Q: How does an antibody grip a surface where acidic side chains lie among small hydrophobic patches and exposed backbone? That is the problem posed by this site on a Staphylococcus HMA domain-containing protein.

The target is: MNFSEIRISELNTEEQANSLQHRLEKMIGVDEVIVELNDQLVKISFETPTNLNSIEKEIYDDGYKVLG

The starting Fv is: VH: EVQLVQSGAEVKKPGASVKVSCKASGYDISIDWTHWVRQAPGQGLEWIGGIRTDIGKKKYRQKFQGRVTMTADTSTSTVYMELSSLRSEDTAVYYCARRYNFFRNGKQVKKIDVWGQGTLVTVSS VL: DVQVTQSPSSLSASVGDRVTITCRSSQSLESSPGIYALSWYLHKPGKAPQLLIYENTNLASGVPDRFSGSGSGTDFTLTISSLQPEDFATYYCMQNVTGSLTFGQGTKVEIK

The predicted pose of the binder on its target:
């Protein structure tokens, strides 16, 4: 089981946070997702076949930016 | 009012299967995790697994992988847990419970607050 | 896998006593900054488990304020400030920082 905290930008509403969370939760290998509105943060636990690259791609595809 | 009502007690022989139902009222079962937990005589609480249908996911404790199946019928608001190849060690009270996620001051909060009344499953020869 | 271990396994106490039960996890239970995915349950034979505390410090609806949770990281404590007759039960901590649930072994609180 792998854990990551991913800072993102342009997350402004609870509706957006719920939508992004639902999108990531559907990924095969994703275990738990917490999208924090105030902190602009994705906390995620996952295993193969999901990896950090695939998670970040989904975040970008949903219209957000991953920050370093 | 949020409630979980389970099916009645079952007596089974070793090698049989049991299917316990958990009927929910007061919320949409498709969007929340329903977890199953058991307690064998003289033992602590043991997680079996959970199901959440809107994301198409089930999660089973490894110990039960291959023997447990969880399903849901959203039209009747009912979740099922089926345990196969029963042994005497599977004698226990089986509970369903809801996990609820919500925002509180911009932070995500989760709790497992509502439990069914329990279903005694007795496995004896 | 996230493991949780309770201490003690049992204790004897009298009505009015202050009781503390500890729970230690194999990894941090922080799910959000300052939020710990650790719950406490009360369980009596023949009854469903009753949620007392969720996210370490939040009292569940209808739970009296003699129950409190504290701690952080991997070390957590349930405190009962003044034990009442209805509090003789088995107590469990439970983690849900991941999608799996893990219960502690339980602490039986018995009348002295």
């Amino acid at each position: 089981m792998n854990f990551s905290e991913i800072r993102i930008s342009e997350l402004n509403t609870e509706e957006q946070a719920n939508s992004l969370q639902h999108r990531l939760e559907k990924m095969i290998g994703v275990d738990e997702v917490i999208v924090e509105l105030n902190d602009q943060l994705v906390k995620i636990s996952f295993e193969t076949p999901t990896n950090l690259n695939s998670i970040e791609k989904e975040i970008y595809d949903d219209g957000y930016k991953v920050l370093g | 009012e949020v409630q979980l009502v389970q099916s009645g007690a079952e007596v089974k022989k070793p090698g049989a299967s049991v299917k316990v139902s958990c009927k929910a009222s007061g919320y949409d079962i498709s969007i929340d995790w329903t977890h199953w937990v058991r307690q064998a005589p003289g033992q602590g609480l043991e997680w079996i697994g959970g199901i959440r249908t809107d994301i198409g996911k089930k999660k089973y404790r490894q110990k039960f992988q291959g023997r447990v199946t969880m399903t849901a019928d959203t039209s009747t608001s009912t979740v099922y847990m089926e345990l196969s190849s029963l042994r005497s060690e599977d004698t226990a009270v089986y509970y369903c419970a809801r996990r609820y996620n919500f925002f509180r001051n911009g932070k995500q909060v989760k709790k497992i607050d509502v439990w069914g009344q329990g279903t005694l499953v007795t496995v004896s020869s | 896998d996230v493991q949780v271990t309770q201490s003690p396994s049992s204790l004897s106490a009298s009505v009015g006593d202050r009781v503390t039960i500890t729970c230690r996890s194999s990894q941090s239970l922080e799910s959000s900054p300052g939020i710990y995915a650790l719950s406490w349950y009360l369980h009596k034979p023949g009854k469903a488990p009753q949620l007392l505390i969720y996210e370490n410090t939040n009292l569940a609806s209808g739970v009296p304020d003699r129950f409190s949770g504290s701690g952080s990281g991997t070390d957590f404590t349930l405190t009962i400030s003044s034990l009442q007759p209805e509090d003789f039960a088995t107590y469990y901590c439970m983690q849900n920082v991941t999608g799996s649930l893990t219960f502690g072994q339980g602490t039986k609180v018995e009348i002295k």

A: Burying a carboxylate strips away water, so it generally needs a new polar partner. Every structure and binding outcome here comes from computation, not measurement. Antibody residues carry H: or L: for the heavy or light chain, target residues have no prefix, and numbering is sequential along each chain.

Q: What does L:Ser100Arg do in CDR-L3?

A: It ranks about level with the start, which remains the running best. Serine has no steady contact, whereas arginine forms a salt bridge with Asp31 on a target strand. H:Lys59 also gains contacts there, but L:Gly99 loses its backbone hydrogen bond to Asp31, so the changes may cancel.

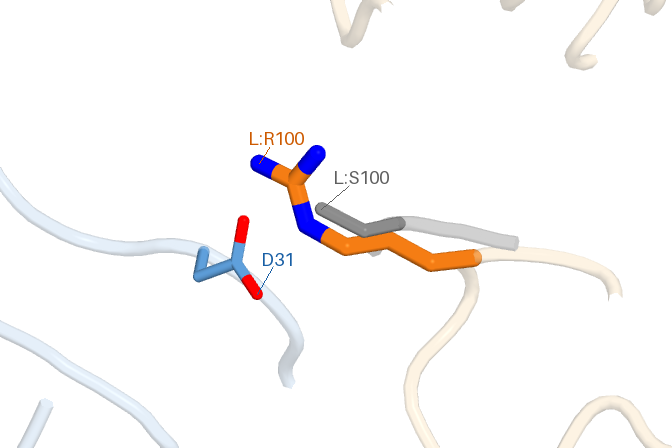
L:Ser100Arg beside Asp31, with the old side chain gray, the new one orange and target residues blue. Each close-up shows one of several predicted models, with close polar atoms joined by dashes; the text follows the consensus of the predictions, so the two can differ.

Q: And H:Gln108Val in CDR-H3?

A: Predicted binding is weaker. Glutamine hydrogen-bonds to Gln21 and rests against Ile34. Valine's side chain cannot make that bond, a plausible cause, although the variant cannot be placed reliably.

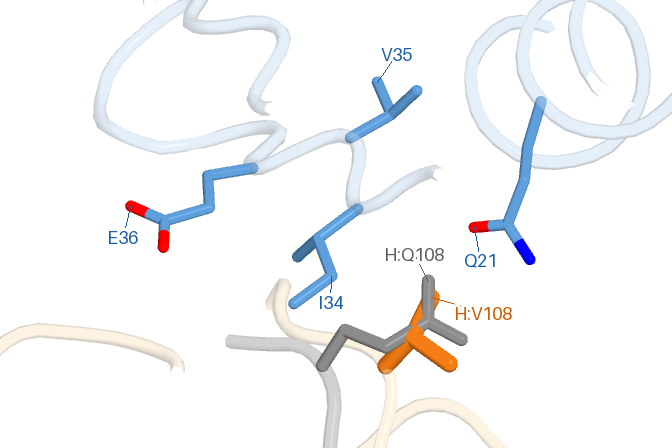
H:Gln108Val with Gln21, Ile34, Val35 and Glu36.

Q: What about reversing a CDR-H2 charge with H:Asp54Lys?

A: This design underperforms in silico. Aspartate only grazes His22, and the lysine variant's binding geometry is uncertain, so the contacts leave the loss unexplained.

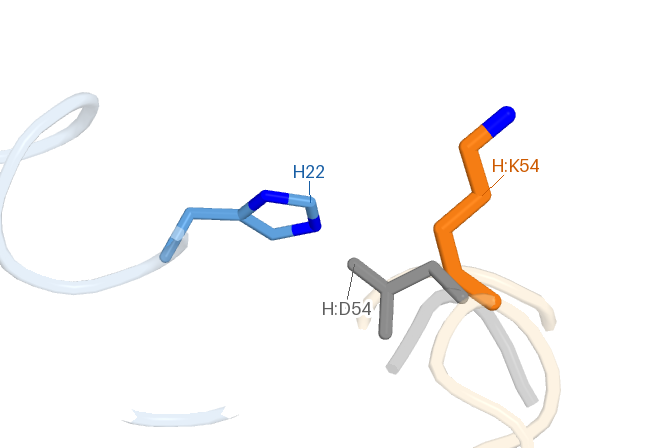
H:Asp54Lys near His22, with the variant laid onto the earlier design's pose.

Q: How does H:Phe103Trp fare in CDR-H3?

A: It ranks better and becomes the running best. Phenylalanine lies against the helix residues Glu14 and Ala17. Tryptophan keeps both, reaches Leu37 and hydrogen-bonds to Asn18. A larger ring with an NH donor seems to suit this partly polar patch.

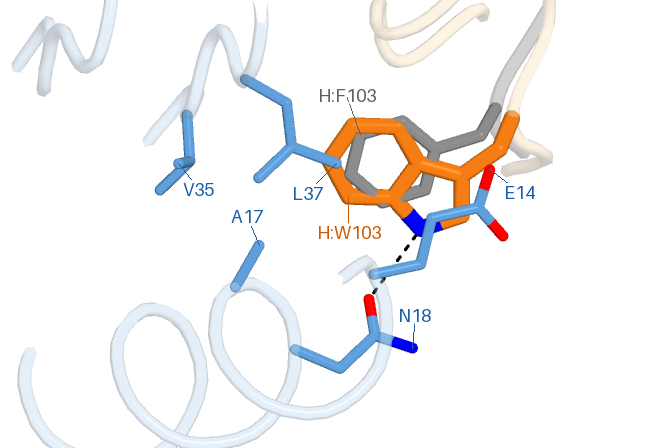
H:Phe103Trp among Glu14, Ala17, Asn18, Val35 and Leu37.

Q: What follows from H:Lys107Arg in the same loop?

A: Predicted affinity increases, and arginine is carried forward. The lysine pairs with Asp39 in the starting design but has no steady partner in the running best. Arginine merely brushes Val35 and Glu36, while H:Trp103 gains packing against Asn18 and Val35, so the benefit may be indirect.

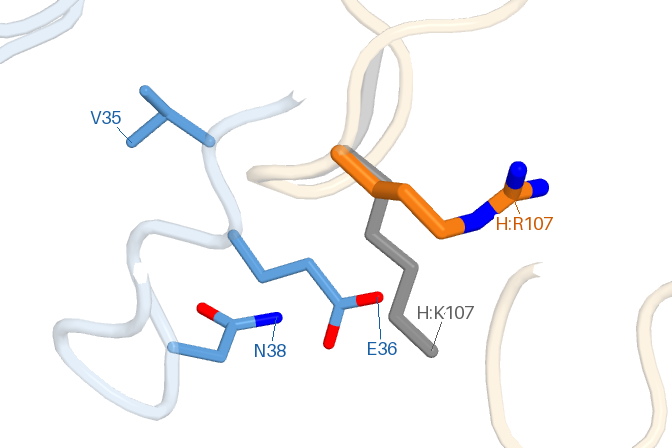
H:Lys107Arg near Val35, Glu36 and Asn38.

Q: And H:Arg99Tyr, at the base of CDR-H3?

A: It ranks far worse, so arginine stays. The replacement removes a salt bridge to Glu32, which may contribute, but there is no dependable model of where tyrosine sits.

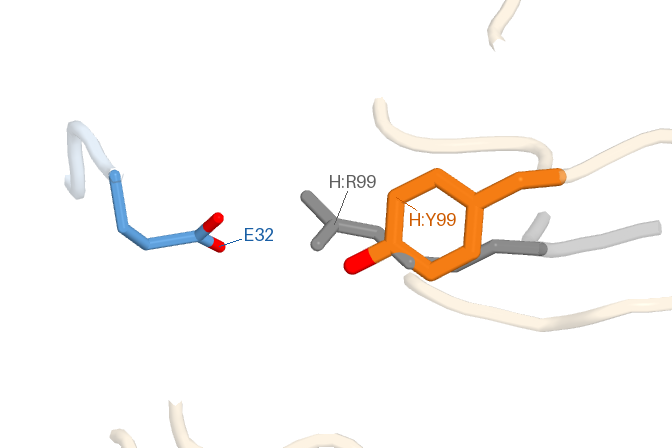
H:Arg99Tyr beside Glu32.

Q: What happens with H:Lys59Asn in CDR-H2?

A: It is expected to reduce affinity. Lysine forms salt bridges with Asp31 and Glu32, and also packs against Asp31 and bonds to its backbone. Asparagine scarcely reaches Asp31, suggesting that length and charge both matter.

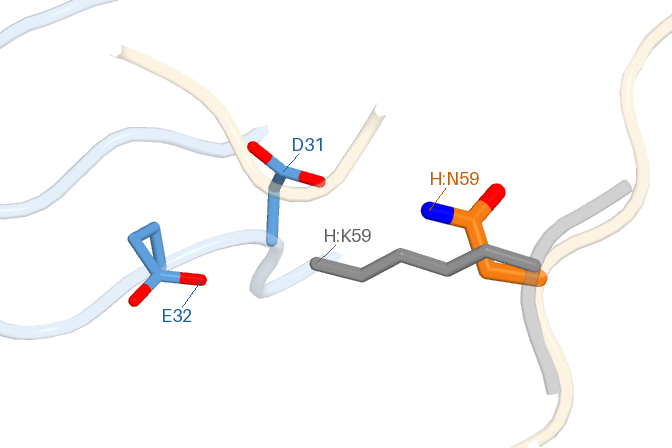
H:Lys59Asn with Asp31 and Glu32.

Q: How about H:Gln108Arg/L:Ile35Phe?

A: Predicted binding is much weaker. H:Arg108 hydrogen-bonds to Asn18 instead of Gln21, and H:Trp103 loses its packing against Val35. In CDR-L1, neither L:Ile35 nor L:Phe35 steadily touches the target. The contacts point toward the heavy-chain replacement, but the pair cannot be separated.

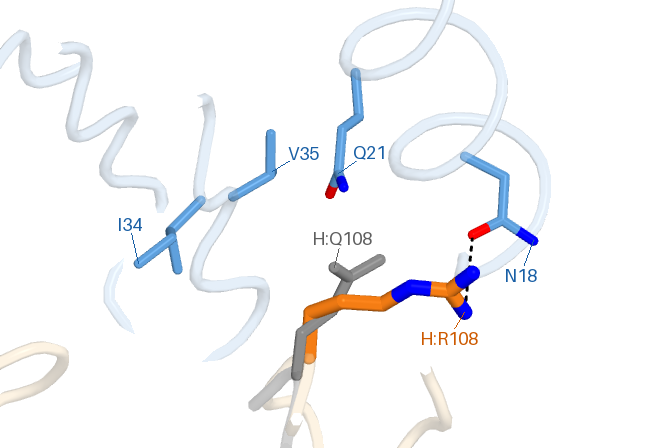
H:Gln108Arg among Asn18, Gln21, Ile34 and Val35.

Q: What does H:Arg107Asp do?

A: Predicted affinity decreases. A light touch on Val35 and Glu36 gives way to one on Asn38, and H:Trp103 again loses Val35. A carboxylate may be unwelcome near this acidic strand, or may shift the loop.

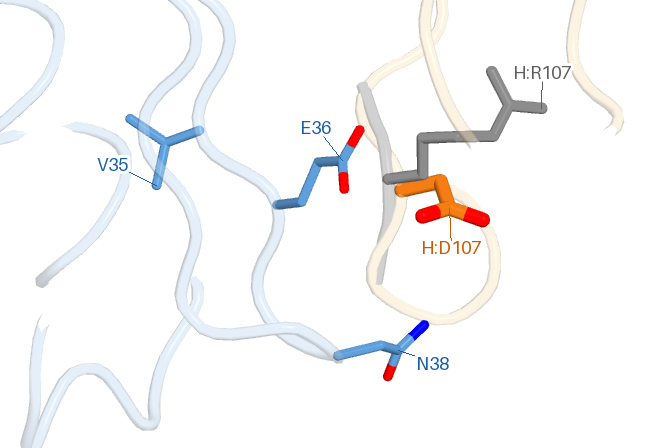
H:Arg107Asp near Val35, Glu36 and Asn38.

Q: And H:Arg99Tyr/H:Lys111Val, both in CDR-H3?

A: The pair outperforms the running best in silico, and both are kept. Tyrosine replaces the salt bridge to Glu32 with a hydrogen bond and packing. Neither H:Lys111 nor H:Val111 has a steady target contact. Elsewhere, H:Asn101 gains a hydrogen bond to Gln21, and H:Gln108 bonds to the backbone of Val35 through both its backbone and its side chain. H:Lys59 gives up its bond to the Asp31 backbone, and H:Trp103 its packing against Asn18.

Tyrosine alone ranks far worse in the same background, so valine makes the difference, perhaps by reshaping the loop. Whether valine would help by itself is unknown.

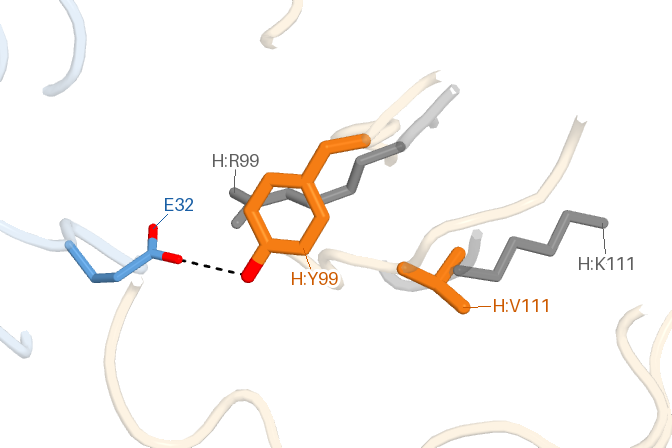
H:Arg99Tyr/H:Lys111Val with Glu32.

Q: What comes of L:Gly99Thr in CDR-L3?

A: Predicted binding is essentially unchanged, and glycine stays. Threonine keeps the backbone hydrogen bond to Asp31, adds one from its side chain and packs against Asp31 and Glu32. H:Lys110 also settles against Glu32, yet these additions bring no clear gain.

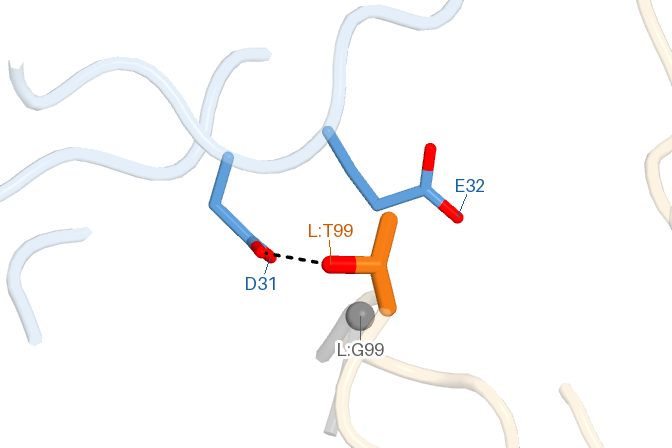
L:Gly99Thr beside Asp31 and Glu32.

Q: And nearby L:Leu101Lys?

A: It is expected to enhance affinity and joins the running best. Leucine makes no steady contact, whereas lysine forms a salt bridge with Glu32. It plausibly supplies the charge partner that this glutamate loses when H:Arg99 becomes tyrosine.

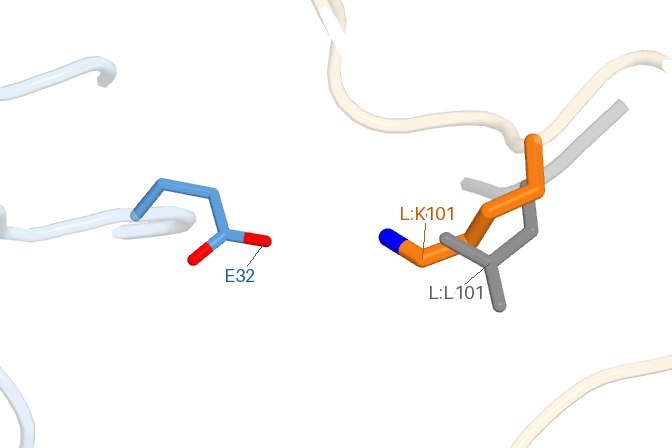
L:Leu101Lys beside Glu32.

Q: How does H:Arg52Tyr/H:Trp103Met compare?

A: It underperforms by a wide margin in silico. In CDR-H2, the arginine's salt bridge with Glu25 gives way to tyrosine packing there and hydrogen-bonding to His22. Methionine retains only Glu14 from tryptophan's broad patch. H:Ile55 loses Glu25, and H:Gln108 loses Gln21. New bonds from H:Ile31 to His22, H:Trp33 to Glu25 and H:Asp54 to Lys26 apparently fail to compensate. Either replacement, or both, could be responsible.

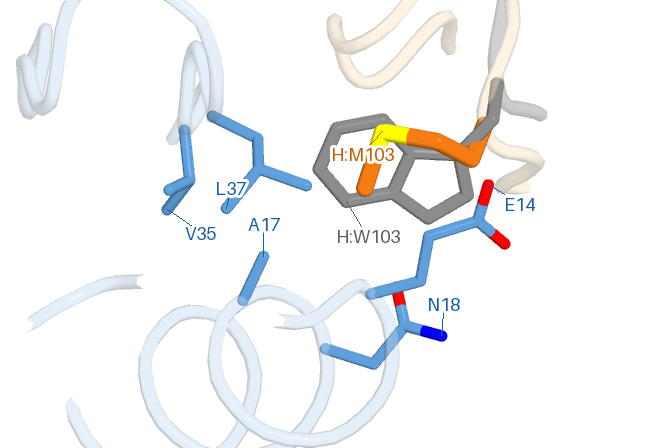
H:Trp103Met among Glu14, Ala17, Asn18, Val35 and Leu37.

Q: What about H:Arg52Glu/H:Ile55Val in CDR-H2?

A: Predicted affinity decreases sharply. Glutamate loses the salt bridge to Glu25, which may now repel it. Isoleucine spans His22, Glu25 and Lys26 on the helix, but the smaller valine reaches only Lys26. H:Gln108 also loses its bond to Gln21. Each replacement's share of the loss is unresolved.

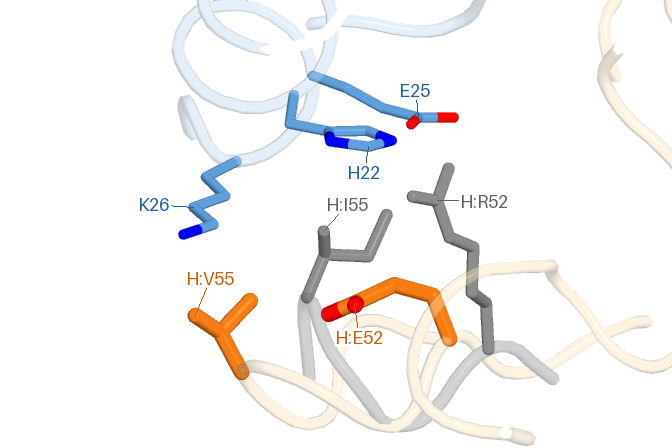
H:Arg52Glu/H:Ile55Val with His22, Glu25 and Lys26.

Q: How does L:Gly99Thr fare with L:Lys101 present?

A: It again ranks about the same and is not kept. Threonine preserves glycine's bond to Asp31 and adds bonds to that residue's side chain and backbone, while L:Val97 gains contact with Phe3. The new polar bonds may only repay the cost of displacing water.

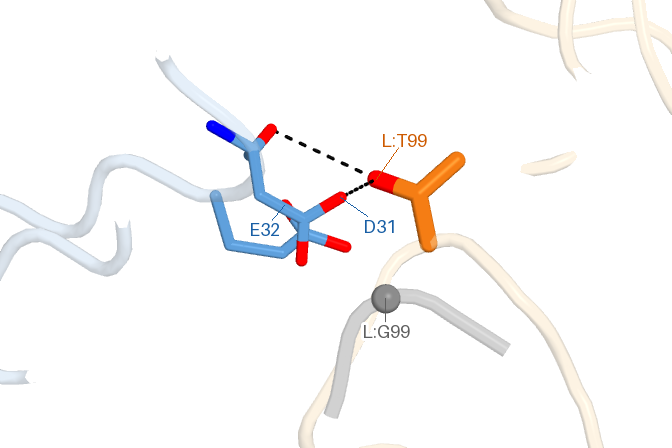
L:Gly99Thr near Asp31 and Glu32, with the old binder laid onto the new pose.

Q: Which design is best overall?

A: The one carrying H:Arg99Tyr/H:Phe103Trp/H:Lys107Arg/H:Lys111Val/L:Leu101Lys. It ranks far better than the start, and its interface is predicted with confidence.

Its sequence is: VH: EVQLVQSGAEVKKPGASVKVSCKASGYDISIDWTHWVRQAPGQGLEWIGGIRTDIGKKKYRQKFQGRVTMTADTSTSTVYMELSSLRSEDTAVYYCARYYNFWRNGRQVKVIDVWGQGTLVTVSS VL: DVQVTQSPSSLSASVGDRVTITCRSSQSLESSPGIYALSWYLHKPGKAPQLLIYENTNLASGVPDRFSGSGSGTDFTLTISSLQPEDFATYYCMQNVTGSKTFGQGTKVEIK

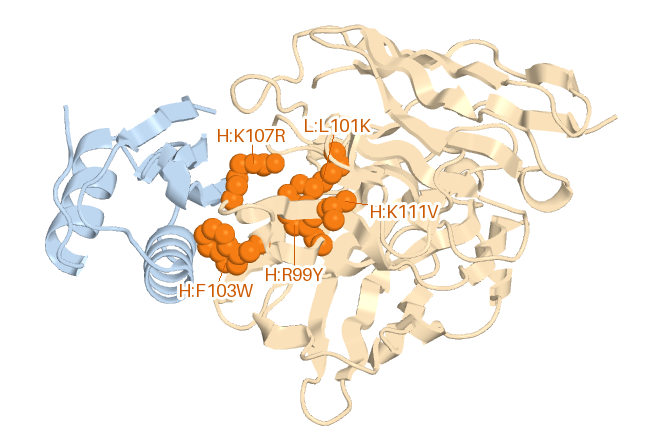
The whole final complex, with the target pale blue, the binder pale orange and side chains that differ from the start as orange spheres.

Q: So what does this target want from a binder?

A: The predictions favor long, positive side chains placed at particular carboxylates: H:Arg52 at Glu25, H:Lys59 at Asp31, L:Lys101 at Glu32, and H:Lys110 between Glu25 and Glu32. For packing, they favor a large aromatic donor, H:Trp103, on the patch around Ala17, Asn18 and Leu37, with the hydrophobic H:Ile55 against the helix. Hydrogen bonds complete the fit: H:Gln108 links Asn18 and Gln21 to the Val35 backbone, and H:Lys57 engages the backbone of Glu25, Met27 and Val30. At the edge, H:Arg107 is preferred to lysine or aspartate.

They disfavor trading H:Lys59 for asparagine, H:Gln108 for valine or H:Asp54 for lysine, and introducing H:Tyr99 without H:Val111. Paired replacements that remove H:Arg52 while shrinking a packing residue rank especially poorly, as does the pair containing H:Arg108. Extra positive charge or extra contacts do not by themselves strengthen predicted binding; their value depends on position and on neighboring residues.